# Nanobody side chains against a winged helix domain

A phenylalanine on a helix is the sole aromatic ring that the starting nanobody packs against, in a site otherwise rich in acidic residues. The target is a winged helix DNA-binding domain-containing protein from Lachnospiraceae, possibly represented here by a single domain.

Target sequence: MEIHSIPEAFQTKLRLAILSSLLTGKKSFRELKEITSSTDGNLGAQIKKLDELGYVEIEKAFVNNKPQTTCDITAFGREQFKEYVEMLEKLLKPKN

Starting nanobody (VHH): EVQLVESGGGLVQAGGSLRLSCVASGITLEGNMLAWYRQPPGNERDWVATIQDGQTYYADSVKGRFTVSRDNAKNTLYLQMNSLEPEDTATYYCWDNKNKIWGQGTLVTVSS

Predicted starting complex, target first:
Amino acid sequence: MEIHSIPEAFQTKLRLAILSSLLTGKKSFRELKEITSSTDGNLGAQIKKLDELGYVEIEKAFVNNKPQTTCDITAFGREQFKEYVEMLEKLLKPKN
Amino acid sequence: EVQLVESGGGLVQAGGSLRLSCVASGITLEGNMLAWYRQPPGNERDWVATIQDGQTYYADSVKGRFTVSRDNAKNTLYLQMNSLEPEDTATYYCWDNKNKIWGQGTLVTVSS
């Protein structure tokens, strides 16, 4: 991964916040809204885009008899995030 | 009606090669994010490779040995597996991200 070719999934503040939040486990839409301080519409649109890119998966279930949408980072998304971090770490390391 | 069918799995000696195919029916693969995953015996399903927008991506464990490709005319996703190791033993699944479907899987066994 090179700095001039960062995947679209990492190119906005909100997408980075969503993906980094999911590294510690799946989260509900409500939890992600709290963490990202975003609106319902904007958060929903970004989660949909990340799902289309294959970085997250969306699960709809009932929790305590209430419908809940949860979001989780995919194995592909997690590996791409790892490569993004490694690219940044290489930029911090002087060579020669 | 709508399905992905993997084939090409089997028993192979370490160092050998296999080519897996994933043929789609009822849907079109062109333009979709497509992936290969594998599930080793007794373990969780792991990501192997992705093809999206003319770009290919690989897990570190297979990089340089595996190649993902697609043939839009045949509506088929491929995985070329070279220099196979016993650790590559798994059931291999194809995934179409747009349509949210898995194939049924094809077993690959690599013996030492």

Residues are numbered sequentially along each chain, without an antibody numbering scheme. All structures are computed, and every statement about binding is a prediction from a score of the modelled interface, not a measurement.

Initially, binder M33 (CDR1), W47 (framework), T50 and Y57 (both CDR2) surround that phenylalanine, target F76. In CDR3, N97 hydrogen-bonds to the backbone of target D51 and E52, and K100 forms a salt bridge with D51. Framework D60 and K63 pair with target K82 and E83, respectively. Each step modifies the incumbent, the best design so far, and is compared with it. Replacements always refer to the binder.

## Step 1. Y57L and N97E

Y57L in CDR2 and N97E in CDR3 are predicted to destabilize the complex severely. The tyrosine packs against target F76 and Q80, and the asparagine bonds to the D51 and E52 backbone, but the variant has no reliable pose. Glutamate cannot donate hydrogen bonds and adds negative charge beside acidic residues, a plausible but unisolated cause.

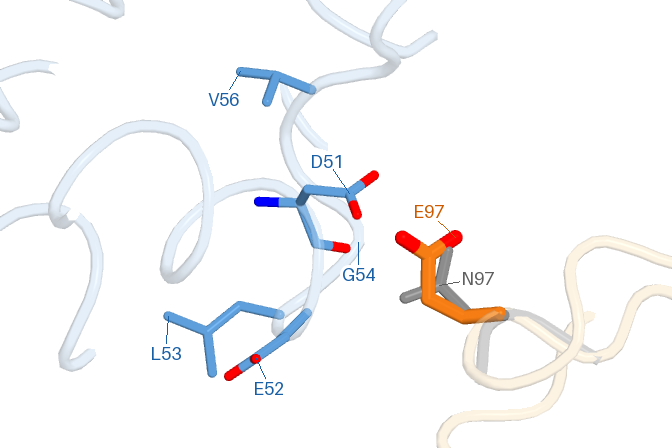
N97E laid onto the earlier pose near target D51, E52 and L53, with the old side chain gray, the new one orange and target residues blue. Each close-up shows one of several predicted models, with close polar atoms joined by dashes; the text goes by what most predictions agree on, which may be fewer bonds.

## Step 2. Y58R and N97V

With Y58R in CDR2 and N97V, the design scores far below the incumbent and cannot be placed with confidence. Binder Y58 only grazes target E83, so the more evident sacrifice is at N97, where valine offers no polar group to the target backbone.

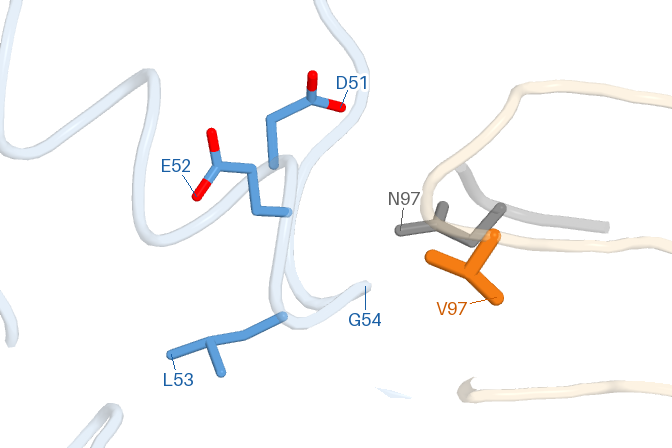
N97V beside target D51, E52, L53 and G54.

## Step 3. Y58F

Y58F alone leaves the score essentially unchanged, and the incumbent stays. Removing the hydroxyl ends the marginal contact with target E83, and phenylalanine finds no lasting partner. That contact appears dispensable.

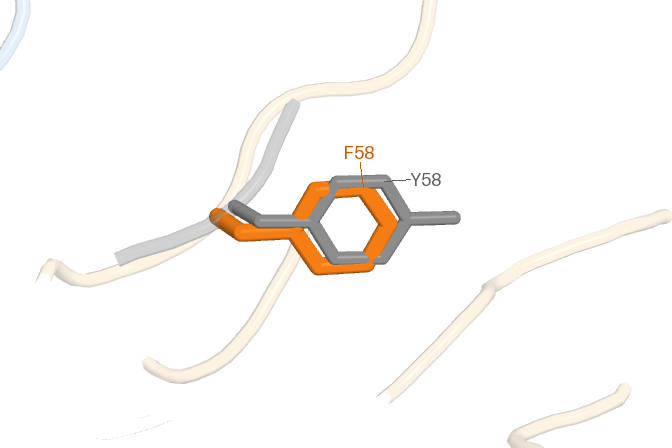
Y58F, with no target residue close enough to be drawn.

## Step 4. Y57K and N97D

Under Y57K and N97D, the modelled interaction gets much weaker, and no dependable pose emerges. Lysine puts a charge where a ring lay against target F76. Aspartate keeps the shape of asparagine but trades its donor group for a negative charge near target D51 and E52. Either change could be responsible.

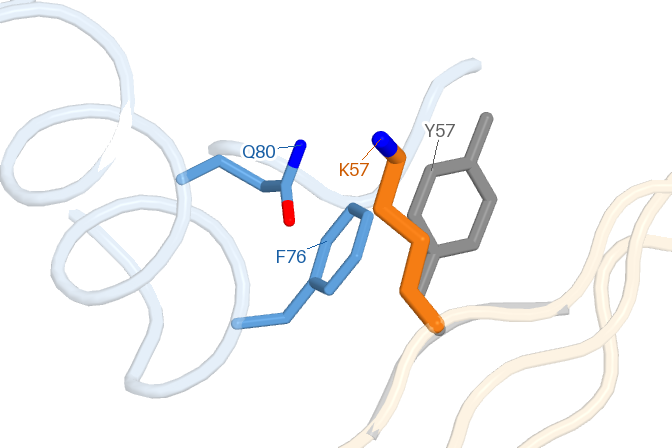
Y57K laid onto the earlier pose beside target F76 and Q80.

## Step 5. Y57Q and N97V

The pairing of Y57Q with N97V is greatly inferior by the score. Glutamine offers target F76 less nonpolar surface than tyrosine, and valine again removes the amide that bonds to the target backbone. With the pose uncertain, the new contacts cannot be assigned.

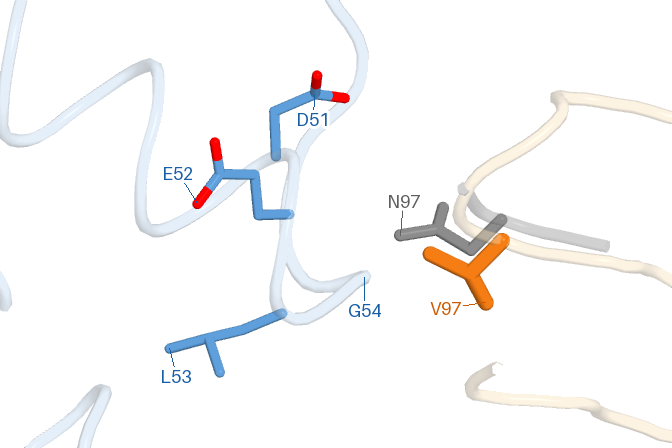
N97V with target residues D51 through G54.

## Step 6. Y58N and N97H

Y58N with N97H scores below the incumbent. Binder N58 makes no persistent contact, while H97 retains a hydrogen bond to the target D51 backbone and packs against G54, but loses the bond to E52. Histidine can donate a hydrogen bond, which may explain why it partly stands in for asparagine.

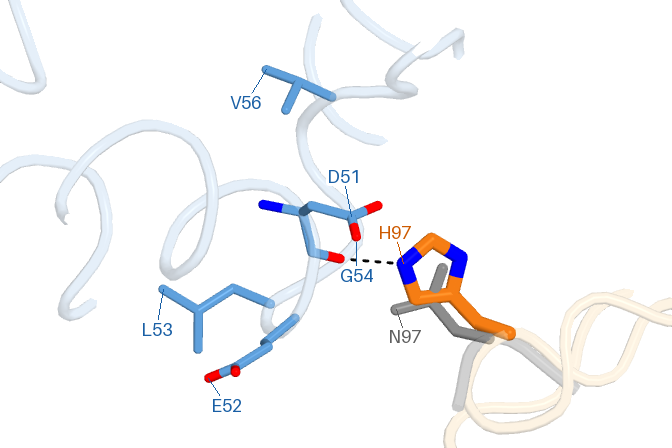
N97H near target D51, E52 and G54.

## Step 7. Y58H and N97Y

A large destabilization is predicted for Y58H with N97Y. The light touch of binder Y58 on target E83 and the backbone bonds of N97 give way to an unresolved pose. Tyrosine has a donor too, but at the end of a long ring, probably out of register with the target backbone.

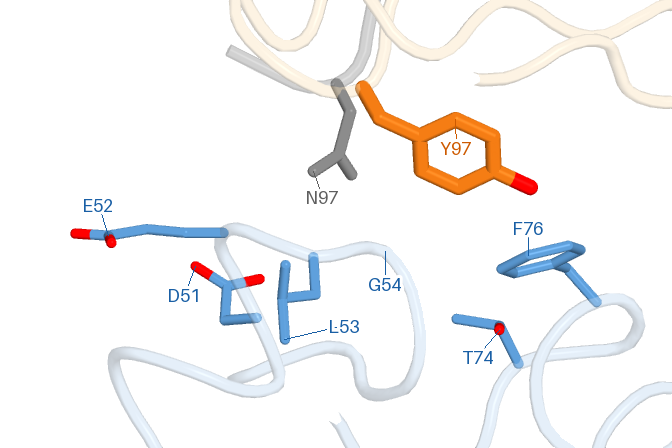
N97Y among target D51, E52, T74 and F76.

## Step 8. Y57D and N97L

Introducing Y57D and N97L makes the modelled interaction far weaker, with no trustworthy pose. Aspartate is a poor chemical match for target F76, and leucine, though close to asparagine in size, cannot hydrogen-bond to the D51 and E52 backbone. Their effects cannot be separated.

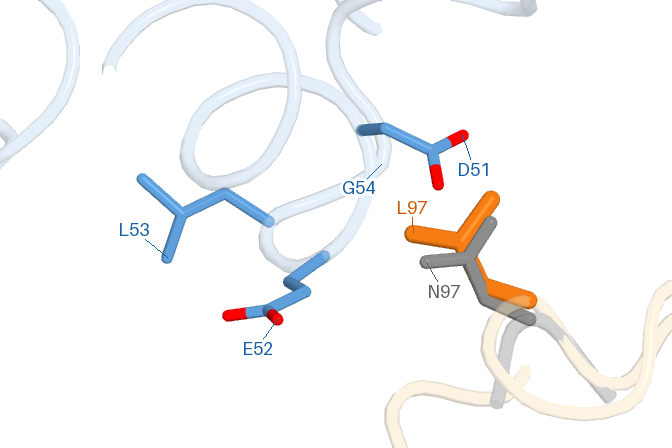
N97L laid onto the earlier pose beside target D51, E52 and L53.

## Step 9. N97F

N97F by itself scores far below the incumbent. Exchanging the amide that bonds to target D51 and E52 for a bulky nonpolar ring is enough to leave the pose undefined. This supports the inference that position 97 contributes to the earlier losses.

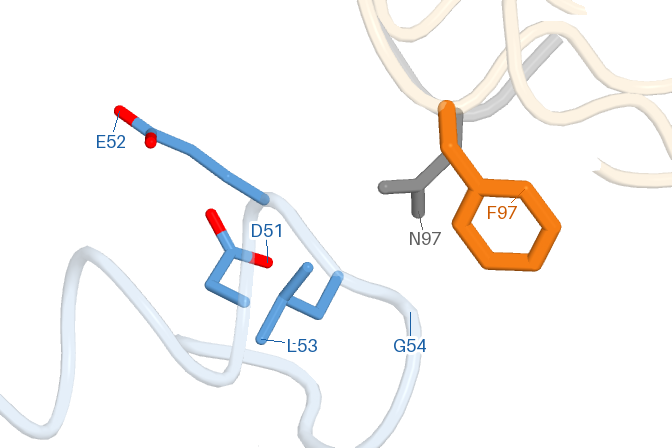
N97F next to target D51, E52, L53 and G54.

## Step 10. Q52L and D53N

Q52L and D53N, both in CDR2, are predicted to stabilize the complex, and the variant becomes the incumbent. Binder Q52 only brushes target E52 and L53, whereas leucine packs against L53. Binder D53 has no steady partner, while asparagine lightly touches target E8 and L53. Better nonpolar packing and the removal of a negative charge near an acidic surface could both contribute.

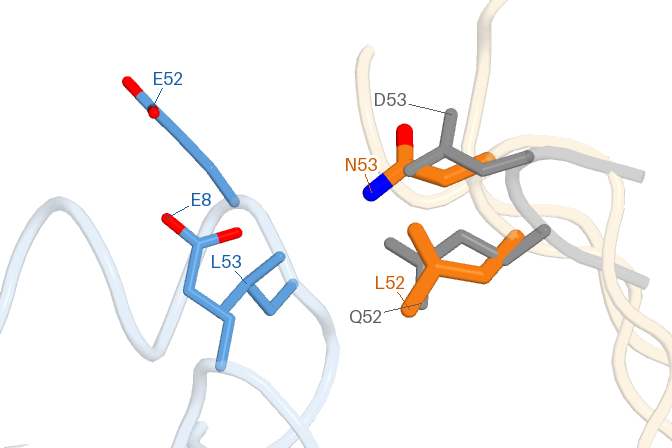
Q52L and D53N near target E8, E52 and L53.

## Step 11. L52G and Y57N

The combination of L52G and Y57N is far inferior by the score and yields no convincing pose. Glycine removes the side chain resting on target L53, and asparagine substitutes a small polar group for the ring against F76 and Q80. The combined loss of nonpolar surface is a likely explanation.

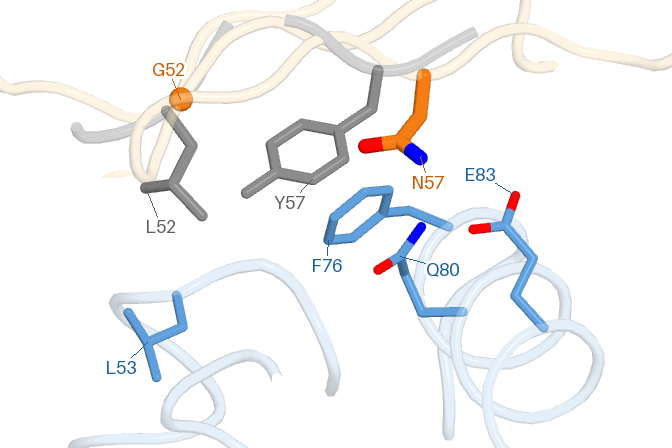
Y57N and L52G with target L53, F76 and Q80.

## Step 12. L52F

With L52F alone, the modelled interaction becomes much weaker. Leucine packs against target L53, but the larger phenylalanine scarcely reaches it. Hydrophobicity therefore seems insufficient: the branched shape of leucine probably fits where a flat ring does not.

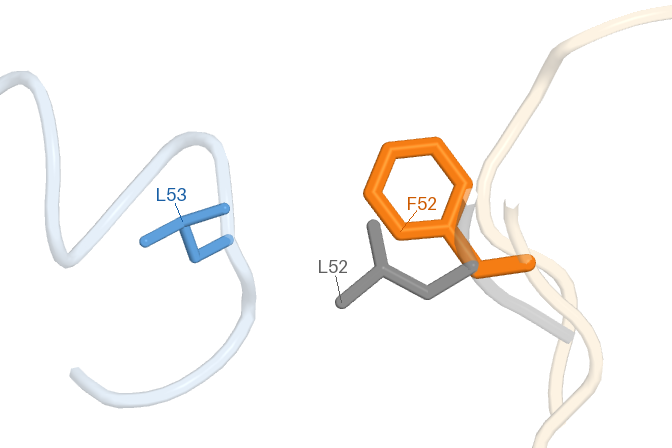
L52F beside target L53.

## Step 13. M33V and L52R

M33V in CDR1 and L52R are predicted to destabilize the complex. Valine packs on target L53 instead of G54 and F76, the partners of methionine. Arginine keeps the packing on L53, extends it to Y55, and hydrogen-bonds to Y55 and the L53 backbone. These additions do not yield a net gain, perhaps because of the lost methionine packing or the cost of confining a charged group.

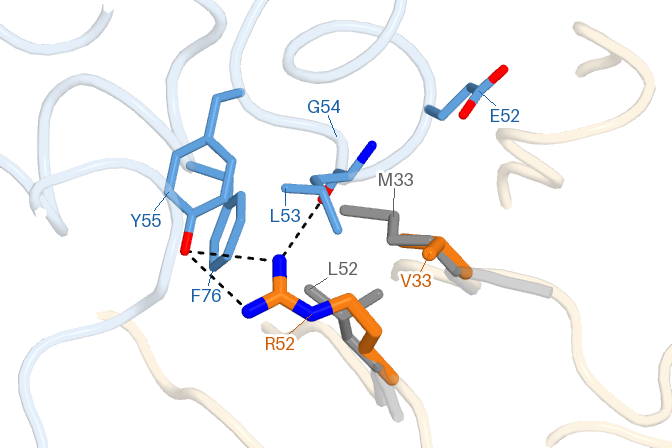
L52R and M33V near target L53, G54, Y55 and F76.

## Step 14. N53S and Y58V

N53S with Y58V scores about level with the incumbent and is not retained. The faint contacts of binder N53 with target E8 and L53, and of binder Y58 with E83, disappear. The salt bridge from binder K63 to E83 also goes, suggesting that none of these contacts is essential.

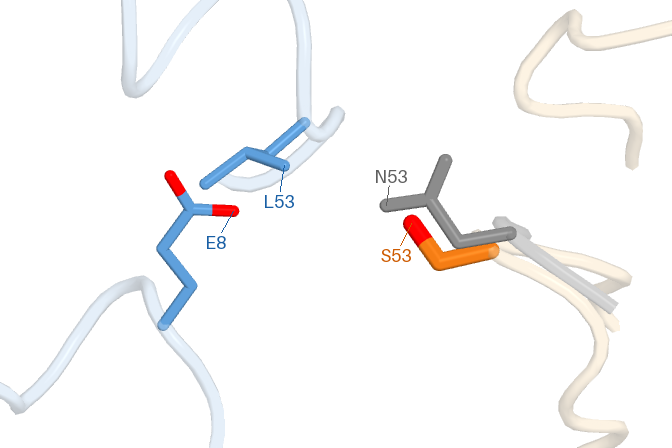
N53S near target E8 and L53.

## Step 15. T50S and N97T

For T50S in CDR2 together with N97T, the predicted destabilization is large. Serine lacks the methyl group of threonine and only skims target F76. Binder T97 packs against target E52 without the former backbone hydrogen bonds, and M33 gains packing on target L53. The lost bonds are a plausible cause, though the replacements are not separated.

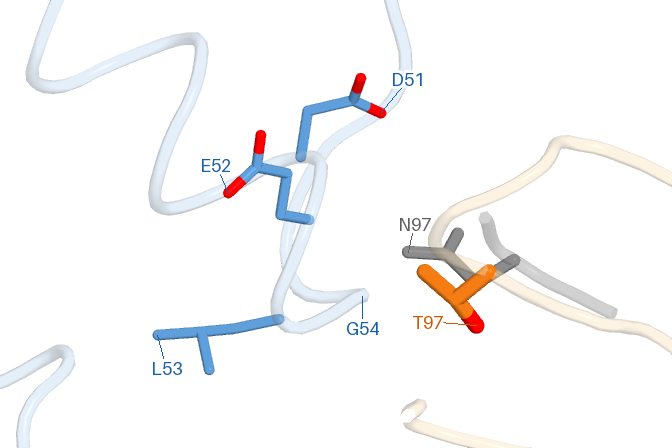
N97T beside target D51, E52 and L53.

## Step 16. T50G and L52D

The variant carrying T50G and L52D falls far below the incumbent in score. Packing on target F76 and L53, respectively, is lost, and neither new residue holds a steady contact. Binder M33 also leaves target G54. Aspartate presumably suits neither the nonpolar L53 nor its acidic surroundings.

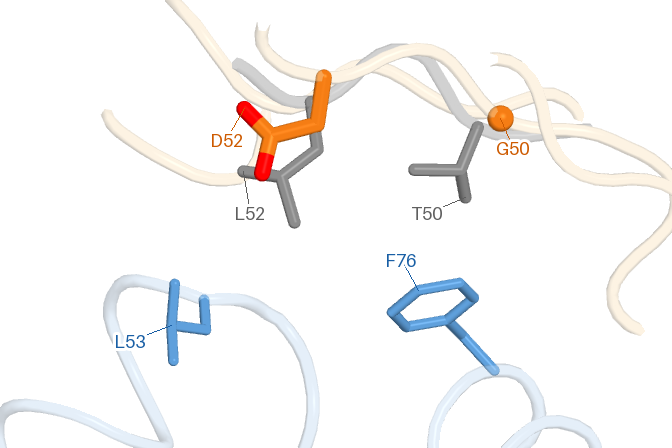
L52D and T50G with target L53 and F76.

## Step 17. Y57L

Y57L alone strengthens the modelled interaction and is carried forward. Leucine keeps the packing on target F76 while giving up Q80, so a compact nonpolar side chain appears sufficient. In this design binder L52 also reaches F76. The same replacement appears in step 1, which points to N97E as the liability there, although the CDR2 background differs.

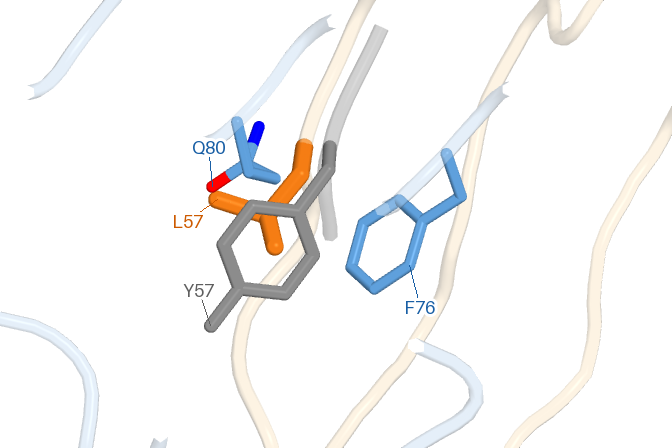
Y57L beside target F76 and Q80.

## Step 18. L52R and N53G

L52R with N53G is inferior by the score. Leucine packs on target L53 and F76, whereas arginine merely grazes E52 and L53, without the hydrogen bonds of step 13. Glycine drops the light contacts with target E8 and L53. Binder M33 gains target L53, but T50 loses F76, so poorer packing around that ring may underlie the decline.

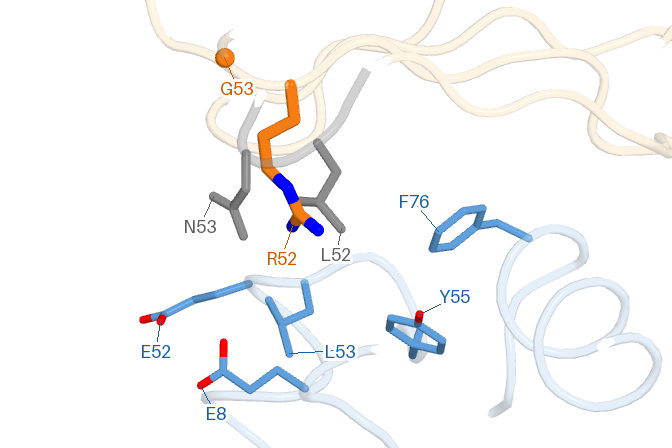
L52R and N53G among target E8, E52, L53 and F76.

## Step 19. T50S and T56L

T50S and T56L, both in CDR2, score above the incumbent and are retained. Serine loosens the contact with target F76, and position 56 has no steady partner before or after, so the local contacts do not explain the gain. Elsewhere, binder N32 gains a hydrogen bond to the target E52 backbone, and the backbone of binder D60 bonds to E79, possibly through a small repositioning. Neither replacement can be credited alone.

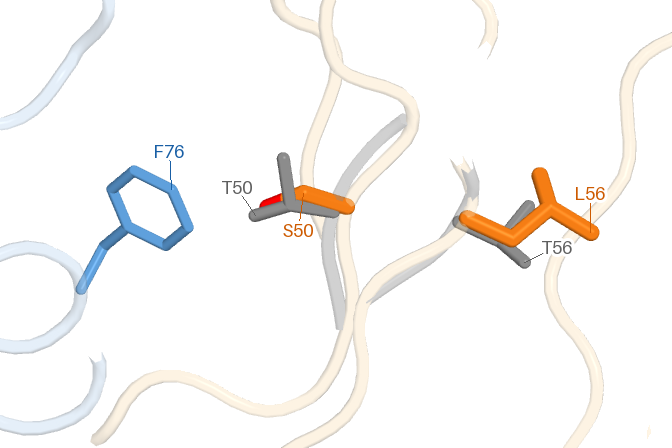
T50S and T56L, with target F76.

## The final design and what the target favors

The best design carries T50S, Q52L, D53N, T56L and Y57L. It scores far above the start, and its interface is predicted with confidence.

Final nanobody: EVQLVESGGGLVQAGGSLRLSCVASGITLEGNMLAWYRQPPGNERDWVASILNGQLLYADSVKGRFTVSRDNAKNTLYLQMNSLEPEDTATYYCWDNKNKIWGQGTLVTVSS

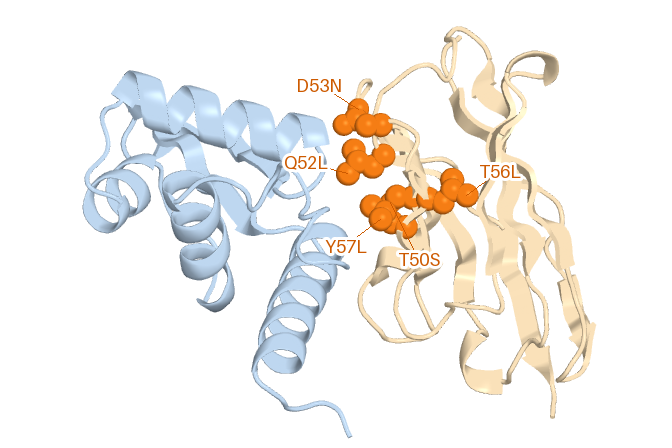
The whole final complex, with the target pale blue, the binder pale orange and side chains that differ from the start as orange spheres.

The predictions favor nonpolar packing around target F76 and L53. Binder M33, W47, L52 and L57 surround F76, with L52 also covering L53. Leucine is the preferred residue among those tried at both 52 and 57. Phenylalanine at 52 is strongly disfavored, and charged, polar or glycine replacements of these positions occur only in lower-scoring pairs.

At the target D51 and E52 backbone, the predictions favor a compact hydrogen-bond donor. Every variant lacking binder N97 scores lower, so acidic, nonpolar or bulky replacements are best avoided there. Binder N32 adds a backbone bond, and K100 supplies a salt bridge to D51, though neither is varied.

Binder positions 53 and 58 appear tolerant of several side chains, and serine is acceptable at 50 alongside L56. Binder D60 remains near the like charges of target E79, E83 and E86, with an untested effect. Above all, the modelled interface favors well-fitted aliphatic side chains against F76 and L53, with asparagine kept at binder position 97.